# Fitting an antibody to a polar patch on an AsnC regulator

A polar protein surface is already well served by water. To bind one, an antibody has to replace the hydrogen bonds it displaces and make use of whatever nonpolar area is available. That was the problem posed by an AsnC family transcriptional regulator from Rhizobium, where the site ran from a helix through a loop into a strand. Every structure and effect described here was computed, and none was confirmed by experiment.

Target sequence: MHPIFVQLQCAPGKTYEVADAVYQTELVSELYSTSGEYDLMLKVYIQEGQDIGKFINDNIANIPGIVRSLTTLTFKAF

Starting antibody Fv: VH: QVQLVESGGGVVQPGRSLRLSCASSGFTLSDYQMHWVRQPPGKGLEWVAFIPRDRNKSYYSDSVKGRFTISRDNSKNTVYLQMNSLRAEDTALYYCARAKRKSNSRLYMDYWGQGTLVTVSS VL: EIVLTQSPSSLSASVQDRVTITCRASQVVSSFLAWFQQKPGKAPKLLIYAADNLQSGVPSRFRGSGSGTDFTLTISSLQPEDFATYYCQQTLFPPRTFGGGTKVDIK

Here is the predicted structure of the unmutated complex.
Amino acid sequence: MHPIFVQLQCAPGKTYEVADAVYQTELVSELYSTSGEYDLMLKVYIQEGQDIGKFINDNIANIPGIVRSLTTLTFKAF
Amino acid sequence: QVQLVESGGGVVQPGRSLRLSCASSGFTLSDYQMHWVRQPPGKGLEWVAFIPRDRNKSYYSDSVKGRFTISRDNSKNTVYLQMNSLRAEDTALYYCARAKRKSNSRLYMDYWGQGTLVTVSS
Amino acid sequence: EIVLTQSPSSLSASVQDRVTITCRASQVVSSFLAWFQQKPGKAPKLLIYAADNLQSGVPSRFRGSGSGTDFTLTISSLQPEDFATYYCQQTLFPPRTFGGGTKVDIK
Repeated sequence: MHPIFVQLQCAPGKTYEVADAVYQTELVSELYSTSGEYDLMLKVYIQEGQDIGKFINDNIANIPGIVRSLTTLTFKAF
Repeated sequence: QVQLVESGGGVVQPGRSLRLSCASSGFTLSDYQMHWVRQPPGKGLEWVAFIPRDRNKSYYSDSVKGRFTISRDNSKNTVYLQMNSLRAEDTALYYCARAKRKSNSRLYMDYWGQGTLVTVSS
Repeated sequence: EIVLTQSPSSLSASVQDRVTITCRASQVVSSFLAWFQQKPGKAPKLLIYAADNLQSGVPSRFRGSGSGTDFTLTISSLQPEDFATYYCQQTLFPPRTFGGGTKVDIK
């Protein structure tokens, strides 16, 4: 089981509200504020066979205040 | 003082329904994720369900999914567990617990009520 | 569903003994594991969160360690008030399953 990483760009002034809503899902193992084009970095563990796109849409992307997201898959931990 | 008081337990026949209530006081219920955990007499703890603060999506253990529904009414400082199609194996002391963020992105049950007993027998 | 296996299921120890309880997860849970203490007739009490962080008000003789699948609760000098059953809980994925418990009796 490998994590994936999701970056969120939040609407101006909405970063803390989005972060709280992400915490409340309990589906995200780690959450950080970040500099640059995105505002939040999420570390998410995905169960085997889970549809990643549906998971993000059902649990993350529908949170008010998210402008866009970028999902980075991982293949191997070193 | 933080308090969680469960009620609504009792003796019921298999196939029947019960609704448990968890009355909260001493804190703002709408700030907390809420859980139900059960303990069959003389046995260990079994997590049942939780409901987020925003009530977007509730989560259930496989043993109760489809039969139990967790809900909350923040205006009444109360959390509910609607239990349908009860089975003998649902016999347990049912605890209500609040969860608070204690590490990065994770919530932990830091306060529990004393429980209400549900007995399912014919 | 993630299964947590605690061992031993019960133990007896003397006051001031060092006690070690283990919890093994069927899948990797990283450090997302909690420990609870439950005294007879009482609700559970949170001891340790995120594998190794002591909850406020819990005596420092309690220590959590481990990561991944193997976790340990250690009581460095057992006291009479530590007679209880101890449960681990994983907090990574719903359902948030508990271990089967470890009963600690004081000789």

Numbering runs sequentially along each chain. Antibody residues are marked heavy or light, and all others belong to the target. Each design was built on the current lead, initially the starting antibody, and compared with it.

## Around the acidic loop

The first design combined heavy Q33H and R53Y with light S30D and R96N, and was predicted to reduce affinity. In the lead, heavy R53 formed a salt bridge with target D20, light R96 formed one with E26, and heavy Q33 hydrogen-bonded to the Q24 backbone. Removing positive charge and adding negative charge may have suited this acidic surface poorly, but the variant could not be placed reliably.

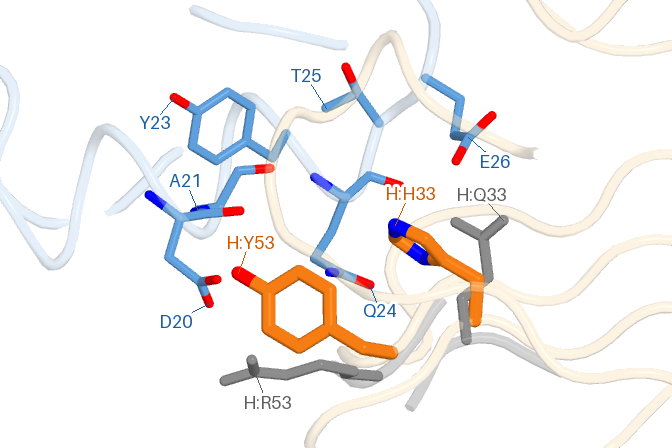
Heavy R53Y and Q33H laid onto the lead's pose near target D20, Q24 and E26, with old side chains gray, new ones orange and target residues blue. Dashes in these pictures mark polar contacts in a single prediction; the text counts only contacts that most of the models share.

Heavy N104G, R106K and L107P with light F93Y gave a binder predicted to grip about as firmly as the lead, which stayed. Heavy G104 lost the hydrogen bond to the target's L31 backbone, and light Y93 kept M1 but let go of Y45 and Q47. New bonds from heavy Y59 to the T25 backbone and light S30 to Y45 may have compensated.

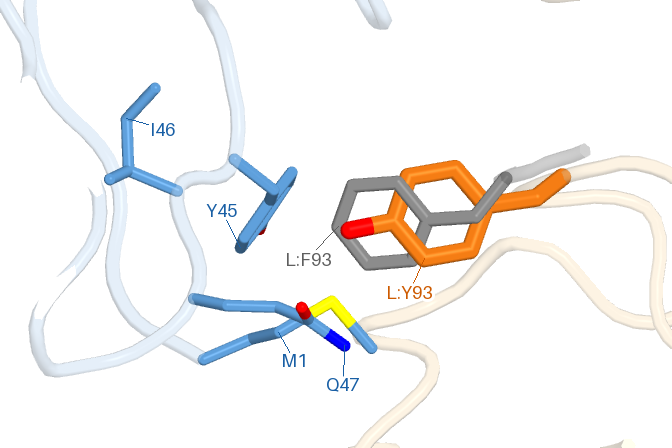
Light F93Y beside target M1, Y45 and Q47.

With light P94N and R96K, predicted binding held, and the lead was again unchanged. Light N94 only grazed target L27, where proline had rested. Light K96 preserved the salt bridge to E26 and also reached its backbone, suggesting that either cation could serve here.

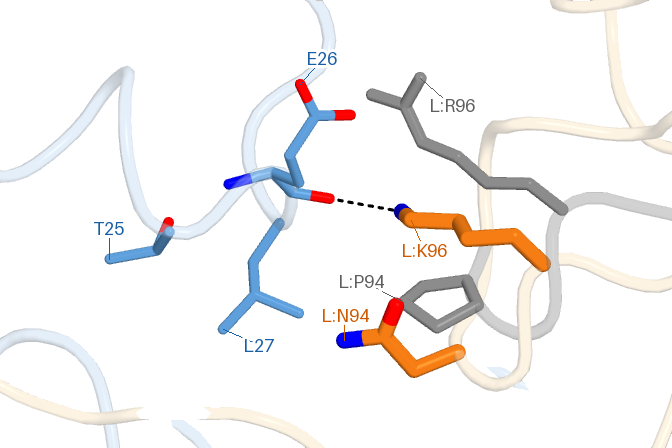
Light R96K and P94N near target T25, E26 and L27.

## The edge of the strand

Heavy R106L with light F32L was computed to lower affinity. The arginine had hydrogen-bonded to the backbone of target E26 and V28, which a leucine side chain cannot do, and the phenylalanine had lain against S29. No trustworthy pose emerged to show which change mattered.

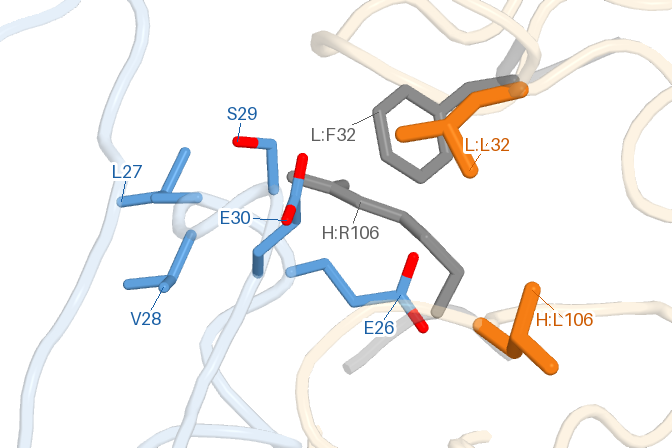
Heavy R106L and light F32L laid onto the lead's pose near target E26, V28 and S29.

Heavy R53Y, A99V and S105T produced a weaker predicted grip. Heavy A99 had no steady target contact, but heavy S105 bonded to the backbone from V28 to E30, where an extra methyl group might have been awkward. The salt bridge to D20 was also given up. The variant's placement was too uncertain to test either explanation.

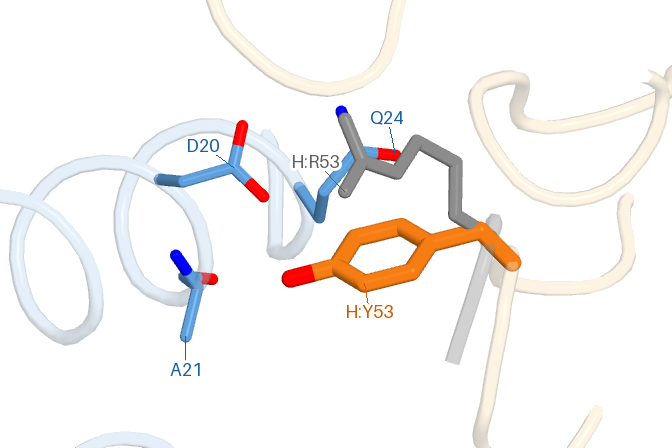
Heavy R53Y laid onto the lead's pose beside target D20, A21 and Q24.

With light V28F and L92Y, predicted binding improved greatly, and this design became the lead. Light L92 had simply rested against target Y45. In a shifted pose, the tyrosine kept that contact, spread across S29 and E30, and hydrogen-bonded to S29 through its backbone and to E30 through its hydroxyl. Light F28 lost the valine's contact with M1, so the tyrosine seemed the likelier contributor, though it was never tested alone.

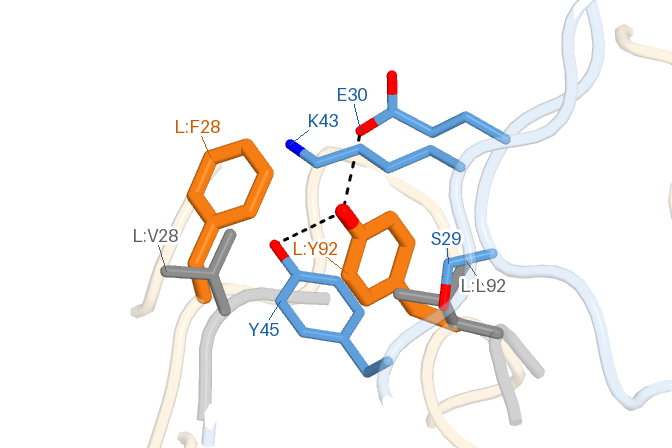
Light L92Y and V28F with target S29, E30, K43 and Y45, the old binder laid onto the new pose.

## Where helix meets loop

Heavy D54S with R106M was predicted to reduce affinity. Heavy position 54 had no steady contact before or after. Heavy M106 lay against target Y23 as the pose shifted, giving up the arginine's bonds to the V28 and S29 backbone, perhaps for too little in return.

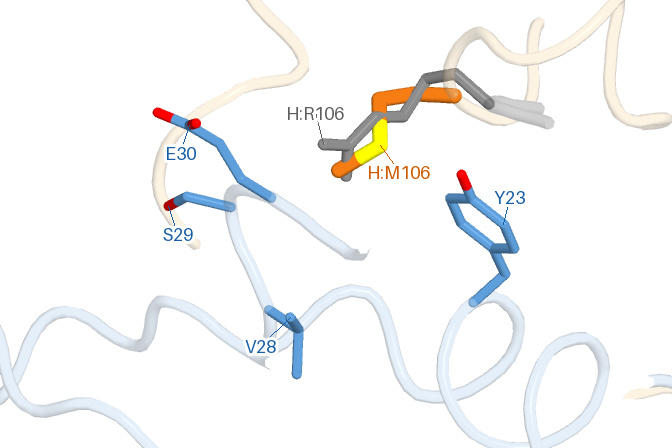
Heavy R106M among target Y23, V28, S29 and E30.

Heavy Q33N, D54S, R106M and L107P yielded a far firmer predicted grip and a new lead. The pose shifted, and heavy N33 and H35 both hydrogen-bonded to target E26, while heavy M106 and P107 nestled against it. Heavy S54 now bonded to Q24 through both backbone and side chain.

Since D54S and R106M had lost ground as a pair, adding Q33N, L107P or both made the difference. The shorter amide and rigid proline may have let the loops settle around the glutamate.

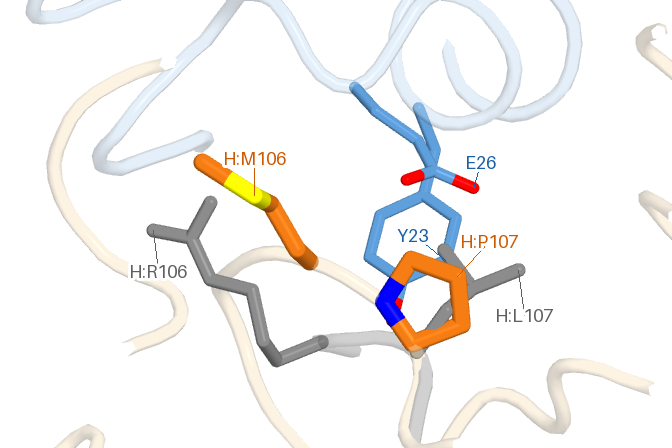
Heavy R106M and L107P beside target Y23 and E26, the old binder laid onto the new pose.

## The two flanks of the site

With heavy S54A, S103G and N104K plus light Y92N, predicted binding worsened sharply. Heavy A54 lacked the hydroxyl that had reached target Q24, heavy G103 lost hold of Y23, and heavy K104 traded the L31 backbone for Y32. Light N92 kept its backbone bond to S29 but not the tyrosine's bonds to E30 and K43. The cost was plausibly spread across both flanks.

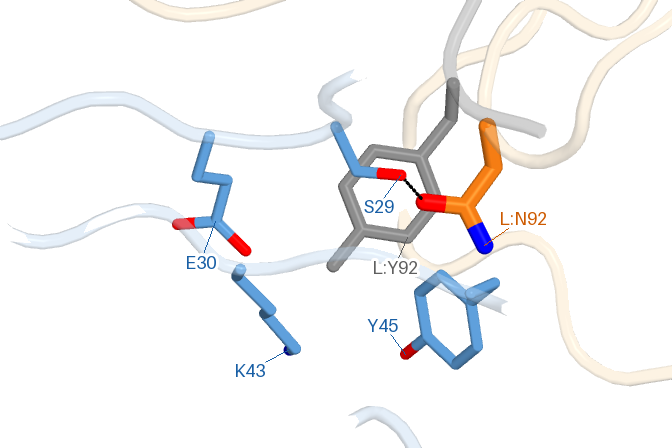
Light Y92N facing target S29, E30, K43 and Y45.

Heavy R53Y and R101K with light F28V was predicted to enhance affinity, and took over as lead. Heavy Y53 replaced the salt bridge to target D20 with a hydrogen bond and lay across D20 and Q24, while heavy R55 gained contacts with A21 and I63. Heavy K101 stayed against Y23, and the restored light V28 made no steady contact. R53Y had appeared in two weaker designs, so its value probably depended on the surrounding residues.

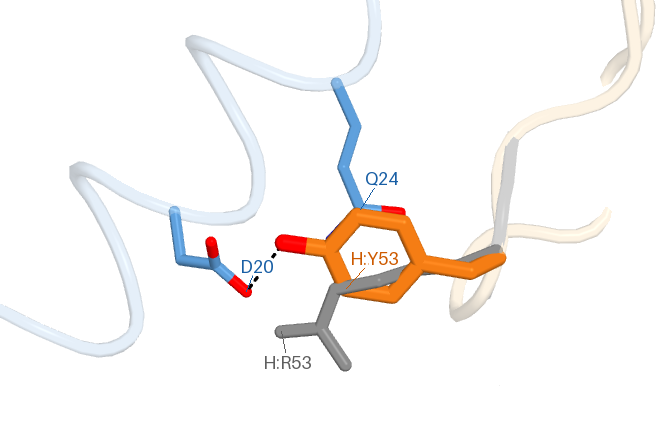
Heavy R53Y beside target D20 and Q24.

## Backbone contacts and the center of the site

Heavy N33Q, N104M and S105M gave a much looser predicted grip. Heavy Q33 still touched target E26, but neither it nor heavy H35 hydrogen-bonded there. The methionines lost the bonds to the L31 and S29 backbone, and new contact between heavy M105 and A19 apparently did not make up for them.

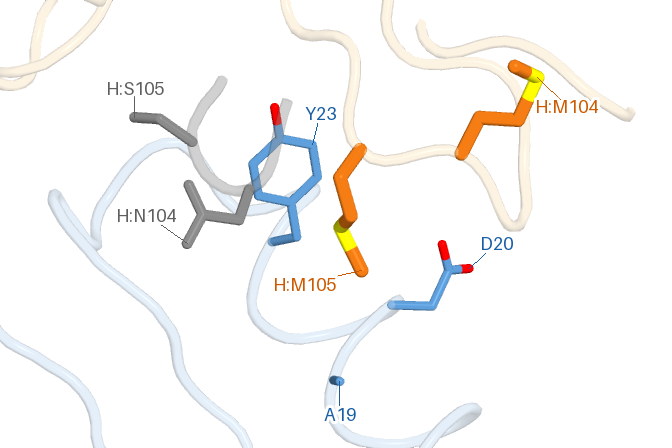
Heavy N104M and S105M near target A19, D20 and Y23, the old binder laid onto the new pose.

For heavy K102Q with light P94R, predicted binding fell steeply. Heavy K102 had only brushed target Y23, while light P94 sat against L27. A long, charged arginine may have fitted that nonpolar spot badly, although no dependable pose was available to check.

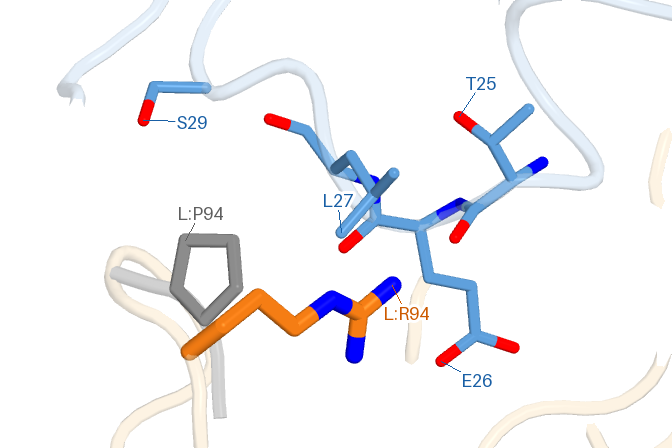
Light P94R laid onto the lead's pose near target T25, E26 and L27.

Heavy F50Y with P107Y was computed to reduce affinity substantially. Both tyrosines kept the old contacts and added hydrogen bonds to the target backbone, heavy Y50 at T25 and heavy Y107 at Y23 and V28. However, heavy N104 lost L31 and heavy K101 lost Y23. The added bulk may have disturbed the rest of CDR-H3.

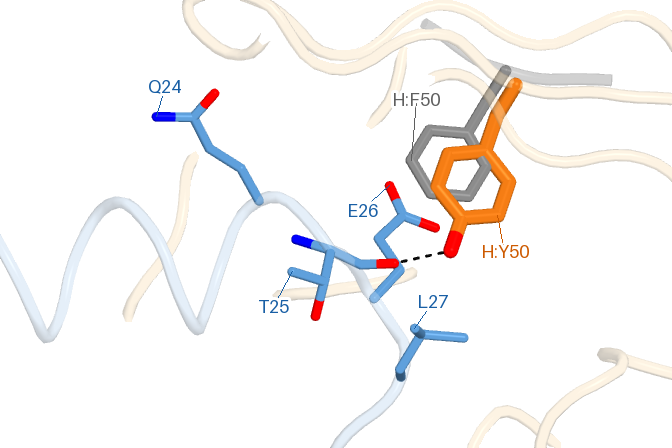
Heavy F50Y beside target T25, E26 and L27.

## The rim of the interface

Heavy N104S with light P94S and P95G yielded a far weaker predicted grip, in a different pose. Heavy S104 ended up at target M1 instead of L31, and neither new light-chain residue made steady contact. Removing adjacent prolines could have loosened CDR-L3.

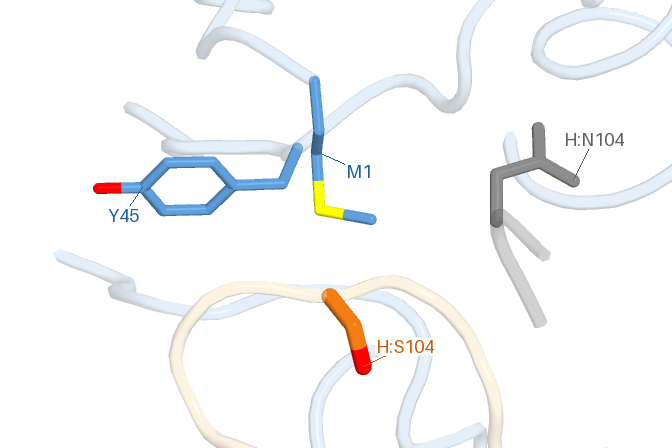
Heavy N104S with target M1 and Y45, the old binder laid onto the new pose.

With heavy S54V and P107G, predicted binding dropped markedly. Heavy V54 touched target A21 and Q24 but lost the serine's hydrogen bonds, and neighboring heavy Y53 slipped off D20. Heavy G107 scarcely reached E26, leaving open the surface that proline had covered.

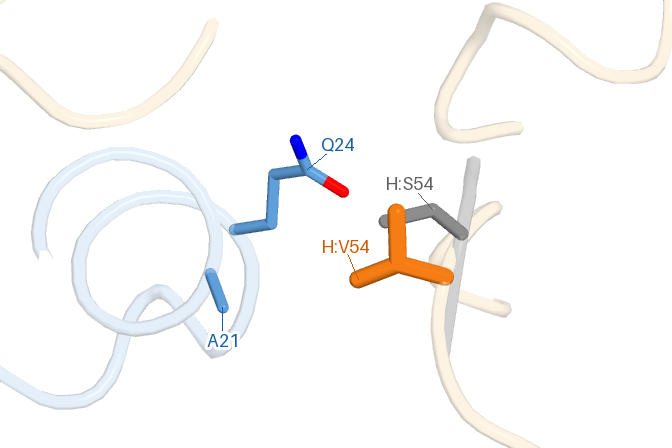
Heavy S54V beside target A21 and Q24.

Heavy Y59E with light Y92M, F93L and P94G was predicted to cut affinity severely. Heavy E59 abandoned target T25 and L27 and brought a negative charge to an acidic site. Light M92 and L93 still touched M1 and Y45, but the bonds to S29, E30 and K43 were gone, as was light P94's contact with L27.

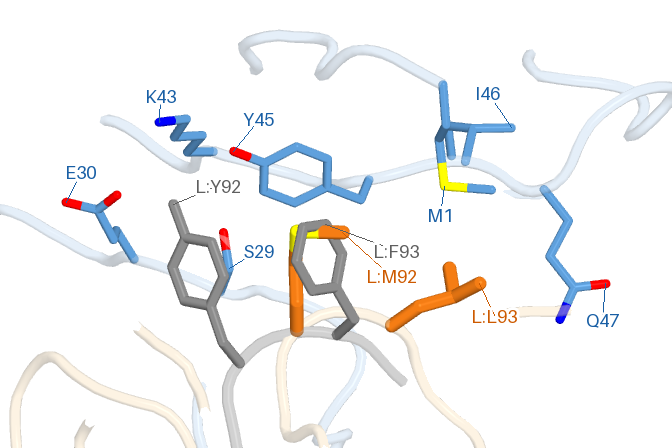
Light Y92M and F93L near target M1, E30, K43 and Y45.

## What this target asks of a binder

The best design was the lead that emerged from heavy R53Y, R101K and light F28V. It carried heavy Q33N, R53Y, D54S, R101K, R106M and L107P plus light L92Y. Its modelled interface was confident, and its predicted binding far exceeded that of the starting antibody.

Final sequence: VH: QVQLVESGGGVVQPGRSLRLSCASSGFTLSDYNMHWVRQPPGKGLEWVAFIPYSRNKSYYSDSVKGRFTISRDNSKNTVYLQMNSLRAEDTALYYCARAKKKSNSMPYMDYWGQGTLVTVSS VL: EIVLTQSPSSLSASVQDRVTITCRASQVVSSFLAWFQQKPGKAPKLLIYAADNLQSGVPSRFRGSGSGTDFTLTISSLQPEDFATYYCQQTYFPPRTFGGGTKVDIK

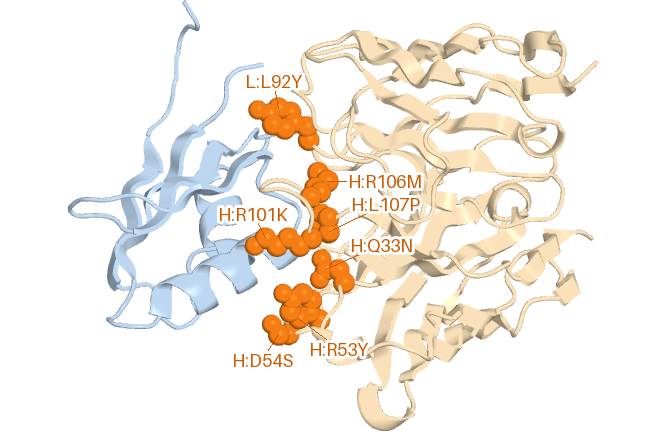
The final complex, with the target pale blue, the binder pale orange and side chains that differ from the start as orange spheres.

The predictions favored surrounding target E26 with hydrogen-bond donors at heavy 33 and 35, a cation at light 96, and nonpolar cover from heavy F50, M106 and P107. At the helix, they favored heavy Y53 against D20 and a small hydroxyl at heavy 54 for Q24. Along the strand, small polar residues at heavy 104 and 105 met the backbone, while light Y92 offered a ring for Y45 and a hydroxyl for E30 and K43. Heavy Y59 and light P94 covered L27.

Because mutations came in groups, these preferences remain inferences. On that footing, the predictions argued against long side chains at heavy 104 and 105, tyrosines at heavy 50 and 107 together, new acidic residues facing the site, and stripping prolines from the final loops.